# A helical minibinder on the acidic and aromatic surface of an antitoxin

The surface covered by the binder is formed by helices and loops of an addiction module antitoxin from Pseudomonadota. Aromatic and small aliphatic side chains lie there among aspartates and glutamates, and the 64-residue minibinder meets them with two helices.

Target sequence: MAKEVFSRFDAADYLKTNEDIAAFLDAAMEEGGDDPEYIAVVLGTIARARNMSQLARDTGLSREGLSRALSGNGNPTMATLMKVAKALDLKIQVVPAVSAGAASNVPEHSTAS

Starting binder sequence: SKKEELKELYRDFEEEAEEFANELAEEEEEDKSPSAKRKRRIYLKEFKAIKKFFEKRLAEEEED

Predicted complex (target, then binder):
Amino acid sequence: MAKEVFSRFDAADYLKTNEDIAAFLDAAMEEGGDDPEYIAVVLGTIARARNMSQLARDTGLSREGLSRALSGNGNPTMATLMKVAKALDLKIQVVPAVSAGAASNVPEHSTAS
Amino acid sequence: SKKEELKELYRDFEEEAEEFANELAEEEEEDKSPSAKRKRRIYLKEFKAIKKFFEKRLAEEEED
């Protein structure tokens, strides 16, 4: 038996519900929303927590291709990341960095009930 | 109960986190290449994110 199955920490193992995924995403963006490799890894974690096979079907990628694109080492195109985000019911937006410090009073009353 | 399930998941996470931290420390001594350092930073960021997730979820369940 190979001891080669390296038990690497996988955040997806701990995300059981859509609420878990939303909370994880919020925390992840606080930690490093500016890092494209990290963003790809975060999307990959969410994909594994939901259904990698369904995501592959929805994006038109093979499961291996999707896994490589979201590994943080695959260098995915923006088009690929947008397809993935849309299929995960997420939206990628560019927001002004100026609001981060000066407009912290922007209310977070969202569409959540 | 959901509270007990969450506590078990957090304990499993803490055990995995300890092993992960030990592995990172060993890798840092053995491989100082820029690509390896970048991968370790990414994993640390994700580790911090899931830790925050657990802290929030446990706080919600601990209210009662």

All structures and effects described here are predictions from a model, and none has been checked by experiment. Each candidate is made from, and compared with, the best design so far, called the working design. Mutations always refer to the binder.

## The aromatic patch and its acidic border

The first candidate, E23Q/I42E/K48H, is predicted to be deleterious. In the starting binder, Glu23 lies against target Phe6, Lys48 against target Glu31, and Ile42 against target Glu37, Tyr38 and Val41. The mutant cannot be placed reliably, so its contacts are unknown. A carboxylate at position 42 plausibly suits neither the nonpolar neighbours nor the nearby acid, but the three effects cannot be separated.

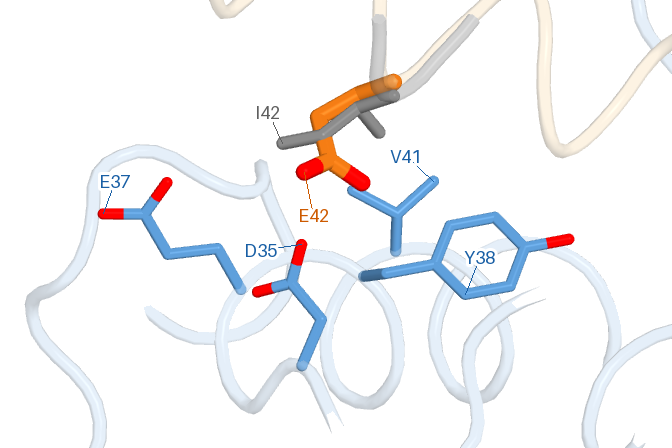
I42E beside target Glu37, Tyr38 and Val41, with the old side chain gray, the new one orange and target residues blue. Here and below, any dashes link polar atoms that lie close in one sampled model; a bond that most other predictions lack is treated as absent in the text.

With F13E/K39Q/K45D, computed binding goes down. Binder Phe13, on the first helix, touches target Phe9 and Tyr14, whereas glutamate reaches only Phe9. On the second helix, Asp45 stays against target Tyr38 but loses the lysine's salt bridge to target Asp35. Position 39 remains marginal. Reduced aromatic packing and added negative charge near an acidic surface may both contribute.

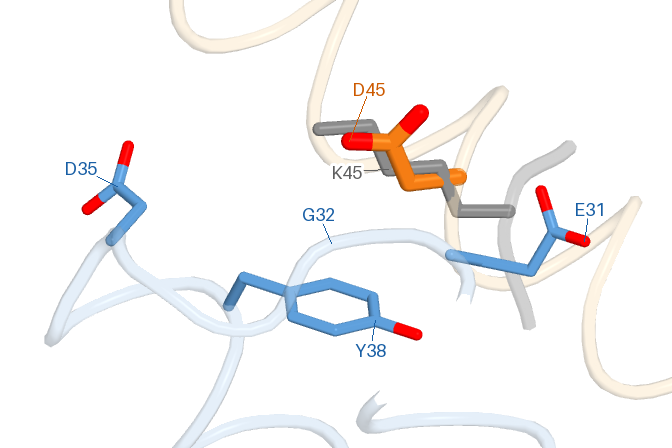
K45D with target Asp35 and Tyr38.

Predicted affinity also falls for F13Y/I50K. Both original side chains touch target Phe9 and Tyr14, and both replacements lose Tyr14, with Lys50 meeting target Ala11 instead. Binder Arg41 gains salt bridges to target Asp35 and Glu37, but these apparently do not offset placing a charge in a hydrophobic patch.

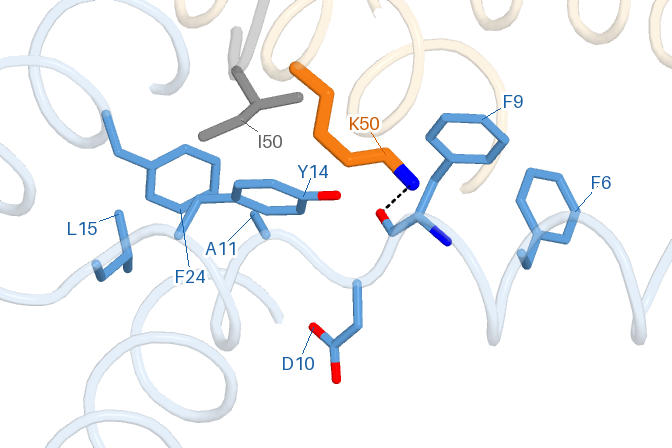
I50K among target Phe9, Ala11 and Tyr14.

## The middle of the second helix

K48H/A49L weakens the modelled interaction and leaves the binding mode uncertain. Binder Ala49 normally fits against target Phe24, Ala27 and Ala28. A methyl group lets helices approach closely, and leucine may be too large here, although histidine at position 48, beside target Glu31, could share the blame.

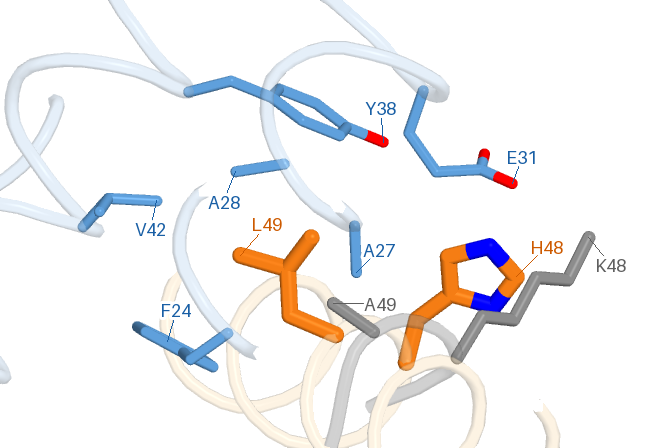
K48H/A49L with target Phe24, Ala27, Ala28 and Glu31.

For E46K/K52M, computed binding drops. Binder Glu46 contacts target Ala11 and Phe24 and hydrogen-bonds to target Thr45, while lysine touches only target Val41. Met52 keeps the contact with target Ala27 but gives up the salt bridges from Lys52 to target Glu30 and Glu31. Either loss could matter.

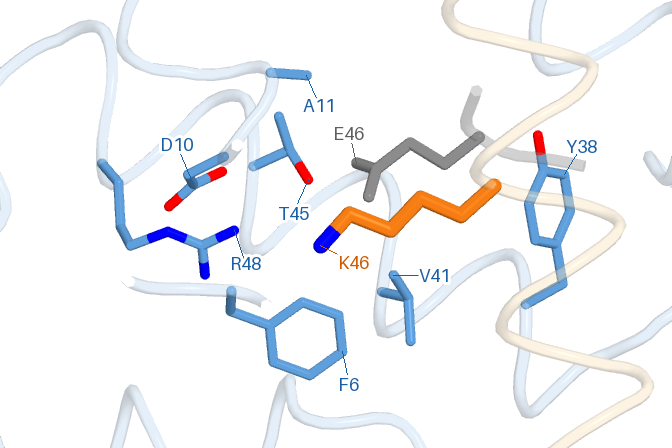
E46K near target Ala11, Val41 and Thr45.

K52L/R57Q is predicted to be neutral. Leu52 still rests on target Ala27 without those salt bridges, and Gln57 merely grazes the target where arginine paired with its Asp20. These ion pairs seem dispensable, perhaps because water competes for them. By inference, Lys46 becomes the likelier liability in the preceding candidate.

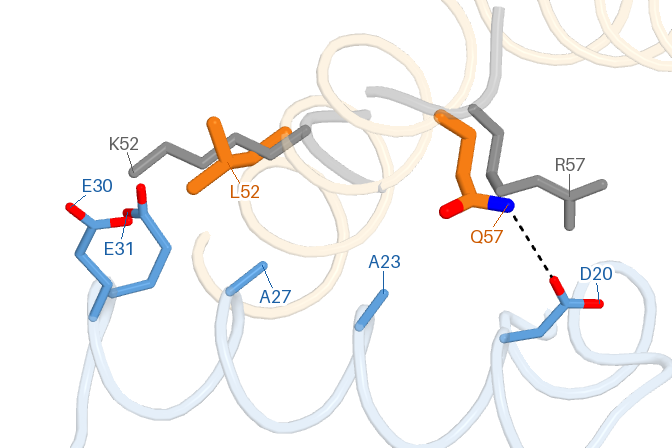
K52L/R57Q with target Asp20, Ala27, Glu30 and Glu31.

E23K/K45R leaves predicted affinity about the same. Binder position 23 releases target Phe6. Arg45 keeps the contact with target Tyr38, while the salt bridge to target Asp35 passes from binder position 45 to binder Arg38. Neighbouring basic side chains may be able to stand in for one another.

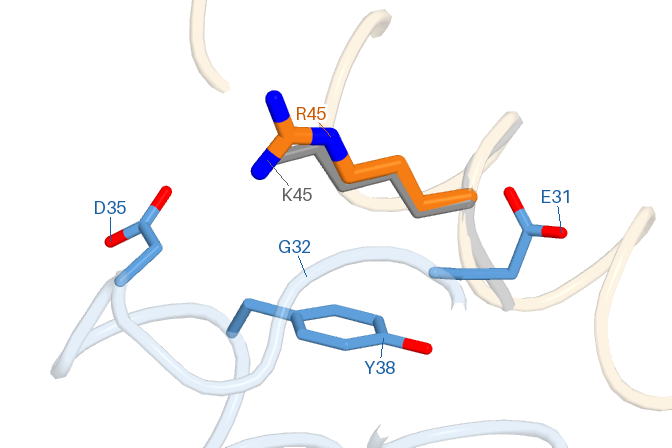
K45R beside target Asp35 and Tyr38.

L9V/E23Q/A49Y is predicted to be strongly deleterious, and no dependable complex emerges. Binder Leu9 only brushes target Tyr14, and the contact at binder position 23 has just proved expendable. Suspicion therefore falls on the tyrosine, which puts a large ring where alanine fits tightly against target Phe24.

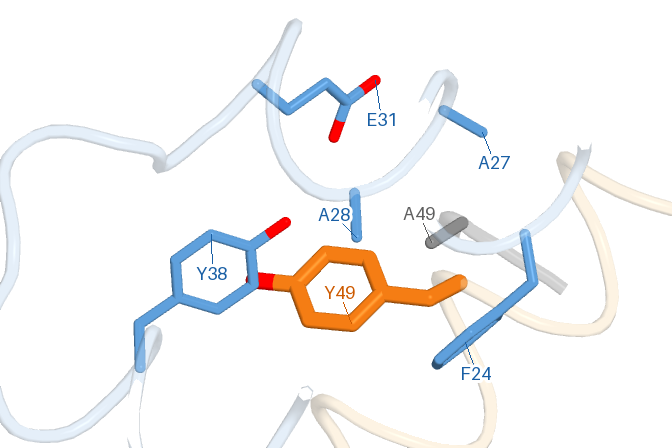
A49Y facing target Phe24, Ala27 and Ala28.

With A49Y/K52H, computed binding again falls sharply and the arrangement is unresolved. Since binder position 52 accepts leucine, the recurring tyrosine is the more probable cause. Every enlargement of binder Ala49 accompanies a loss, consistent with crowding, although none is tried alone.

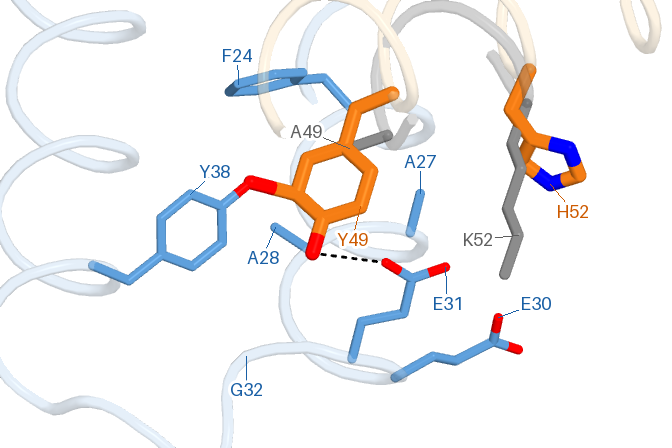
A49Y/K52H with target Phe24, Ala27, Ala28, Glu30 and Glu31.

## The polar margins and the site beside Tyr38

The modelled interaction is essentially unchanged by R38H/Y43H. Binder Arg38 forms a salt bridge with target Glu37 and a hydrogen bond with target Asn73, whereas histidine bonds to target Asp35, which binder Lys45 releases. His43 reaches target Phe6, where tyrosine had no persistent partner. This margin appears to accept several polar arrangements.

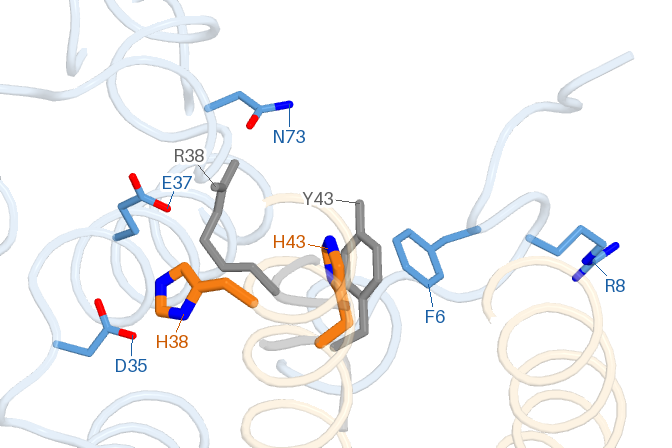
R38H/Y43H with target Phe6, Asp35, Glu37 and Asn73.

Predicted affinity falls with K45E/K48E/F53Y. Glu45 loses the salt bridge to target Asp35, and Glu48 brings a like charge close to target Glu31. Binder Tyr53 hydrogen-bonds to target Asp20 but loses the phenylalanine's contacts with target Leu15 and Phe24. Repulsion and poorer hydrophobic packing are both reasonable explanations.

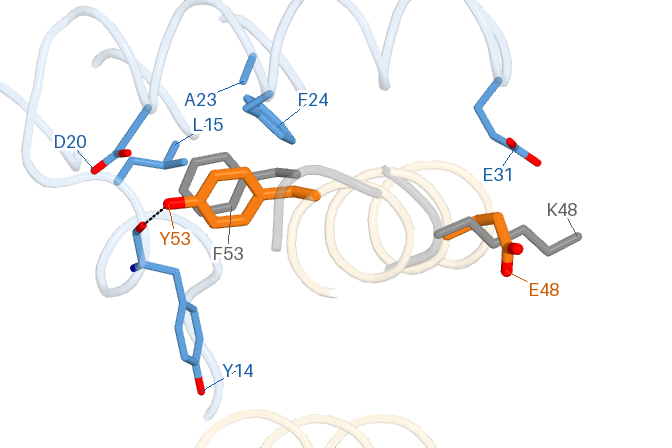
K48E/F53Y with target Leu15, Asp20, Phe24 and Glu31.

E23D/I42T/E46R weakens the modelled interaction, with no trustworthy placement of the binder. Threonine offers less nonpolar surface than isoleucine to target Tyr38 and Val41, and arginine brings a long cation to the site by target Thr45. Both echo earlier unfavorable candidates, though neither effect is isolated.

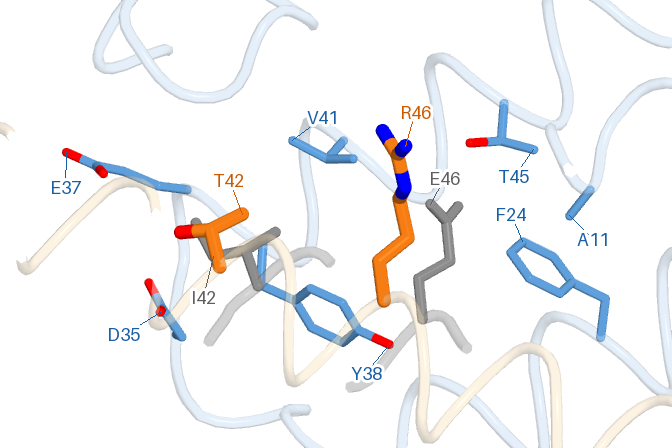
I42T/E46R near target Tyr38, Val41 and Thr45.

F13L/Y43H/E46Q is predicted to be neutral. Binder Leu13 retains target Phe9 but loses Tyr14, so that loss alone probably does not explain the earlier results at position 13. His43 again meets target Phe6. Gln46 keeps target Phe24 and the bond to Thr45, and exchanges the Ala11 contact for packing and a hydrogen bond with target Tyr38.

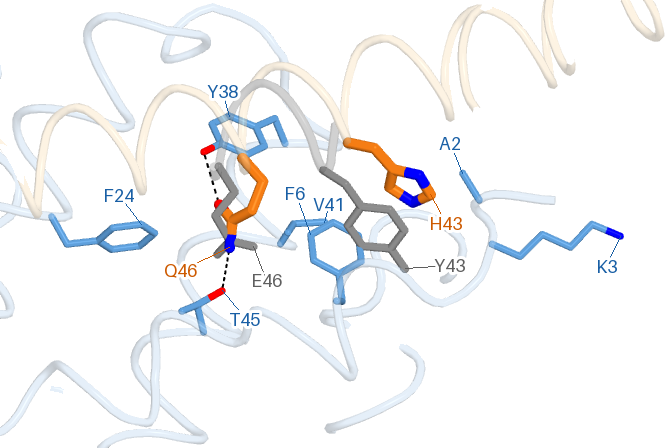
Y43H/E46Q with target Phe6, Phe24, Tyr38 and Thr45.

Computed binding holds steady for E46D/K48N. The shorter Asp46 gives up the glutamate's partners, instead touching and hydrogen-bonding to target Tyr38. Asn48 still lies against target Glu31, which suggests that binder position 48 does not require a positive charge.

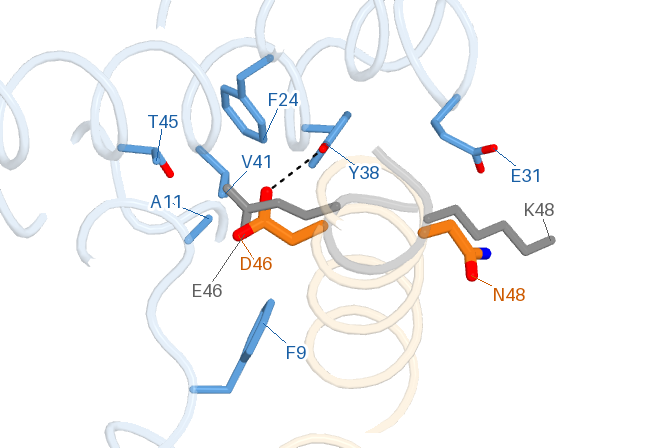
E46D/K48N with target Glu31, Tyr38 and Thr45.

L9F/E46I likewise has little effect on predicted affinity. The new binder phenylalanine makes fuller contact with target Tyr14 than leucine does. Ile46 trades the hydrogen bond for nonpolar contacts with target Tyr38, Val41 and Val42. Position 46 thus seems to tolerate acidic, amide and aliphatic side chains, with only the long cations accompanying losses.

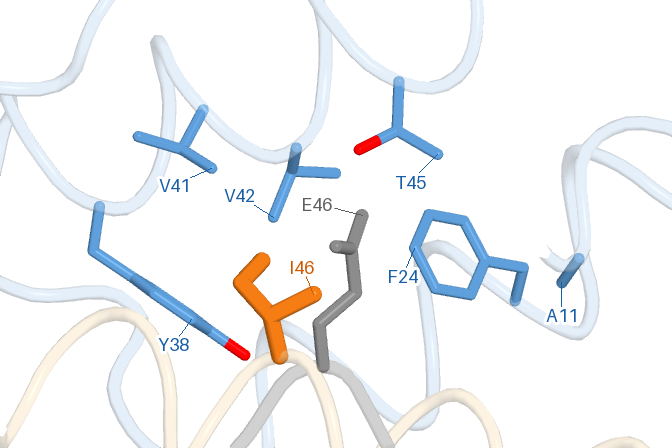
E46I against target Tyr38, Val41 and Val42.

K2R/E46Q is predicted to be strongly beneficial and becomes the working design. Binder Lys2 has no lasting contact, but arginine forms a salt bridge with target Asp20 and a hydrogen bond to the backbone of target Tyr14, despite lying against the like-charged target Lys16. Gln46 again bonds to target Tyr38 and Thr45, as an amide that both donates and accepts hydrogen bonds can. Because E46Q also occurs in a neutral candidate, the gain may depend on Arg2 or on the combination.

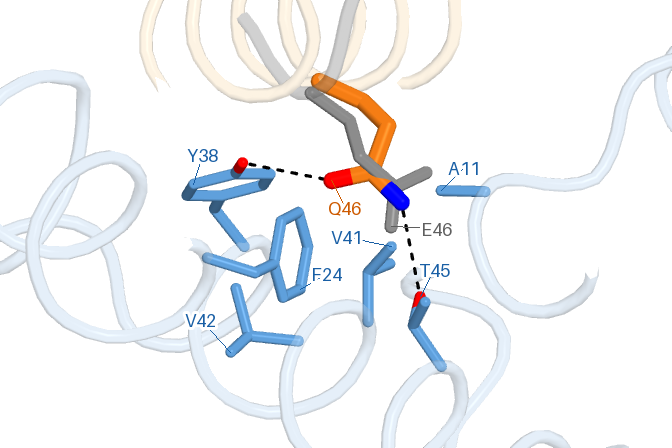
E46Q with target Phe24, Tyr38 and Thr45.

## The target helix around Asp20 and the Phe9 loop

On this new background, N22E/F53M/D64Q raises predicted affinity, and all three mutations are carried forward. Binder positions 22 and 64 have no stable target contact before or after. Met53 keeps the phenylalanine's contacts with target Tyr14, Asp20, Ala23 and Phe24 but loses Leu15, while binder Ala49 regains target Phe24, lost in the previous step. A flexible side chain may let the helices settle together. However, binder Arg2 loses its salt bridge and hydrogen bond, so the contacts do not fully explain the gain.

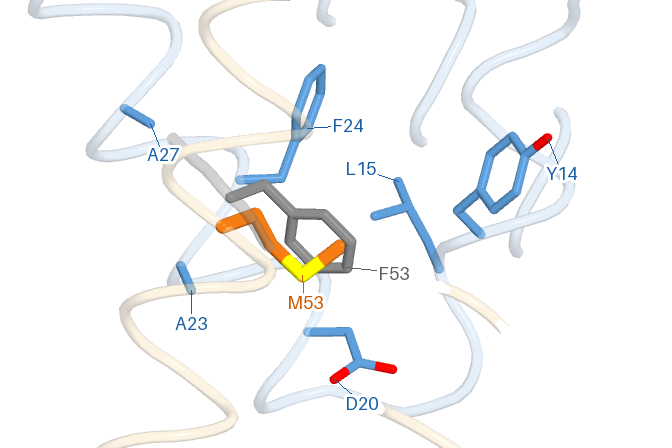
F53M among target Tyr14, Asp20, Ala23 and Phe24.

F47I/K56Q makes no appreciable difference to computed binding and is not retained. Ile47 touches target Phe9 just as phenylalanine does, suggesting that an aliphatic group suffices. Gln56 stays against target Ala23 but loses the lysine's salt bridge to target Asp26, another apparently expendable ion pair.

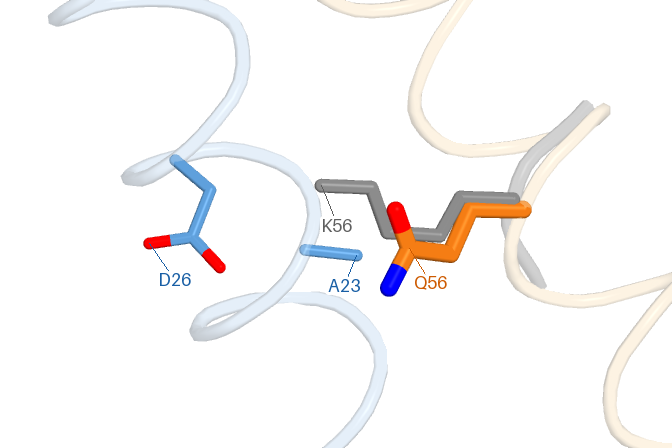
K56Q beside target Ala23 and Asp26.

With F20K/R57L, the modelled interaction gets stronger, and this candidate becomes the working design. Binder Phe20 has by now lost steady contact with the target, whereas lysine lies along target Ser7 and Phe9, probably using its methylene chain. Leu57 gives up the salt bridge to target Asp20 and the contact with Glu19, but still rests against target Asp20 and Ala23. Binder Met53 also recovers target Leu15. Better nonpolar packing is a plausible cause, though neither mutation can be credited alone.

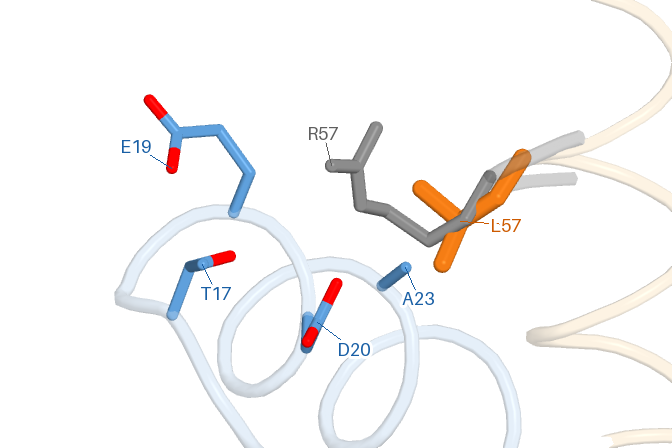
R57L near target Glu19, Asp20 and Ala23.

## The assembled interface

The best design overall carries K2R/F20K/N22E/E46Q/F53M/R57L/D64Q. Its predicted binding is far stronger than that of the starting binder, and its interface is modelled with confidence.

Final binder sequence: SRKEELKELYRDFEEEAEEKAEELAEEEEEDKSPSAKRKRRIYLKQFKAIKKMFEKLLAEEEEQ

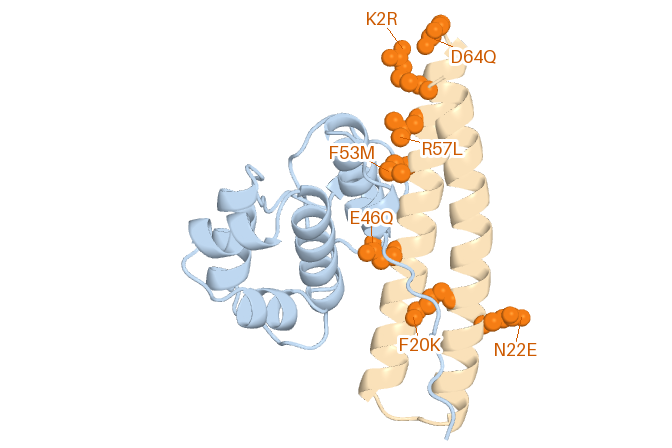
The final complex, with the target pale blue, the binder pale orange and side chains that differ from the start shown as orange spheres.

The predictions favor a binder whose second helix presents a closely fitted, largely nonpolar face, although this reading rests on combined mutations. Binder position 49 should stay small against target Phe24, Ala27 and Ala28. Isoleucine suits binder position 42, by target Val41, and position 50, by target Ala11 and Phe24. Methionine at 53 and leucine at 57 cover the area around target Ala23, while hydrophobic side chains at binder positions 13, 47 and 54 meet target Phe9 and Tyr14. At binder position 46, glutamine offers hydrogen bonds to target Tyr38 and Thr45.

Around this core, the predictions favor basic or neutral side chains facing the target's acids, with no single salt bridge appearing essential. Arginine at binder position 2 and lysine at 20 accompany gains, though their separate contributions are unknown. The changes to avoid in the binder are bulk at 49, polar or charged groups at 42 and 50, lysine or arginine at 46, and carboxylates at 13, 45 and 48.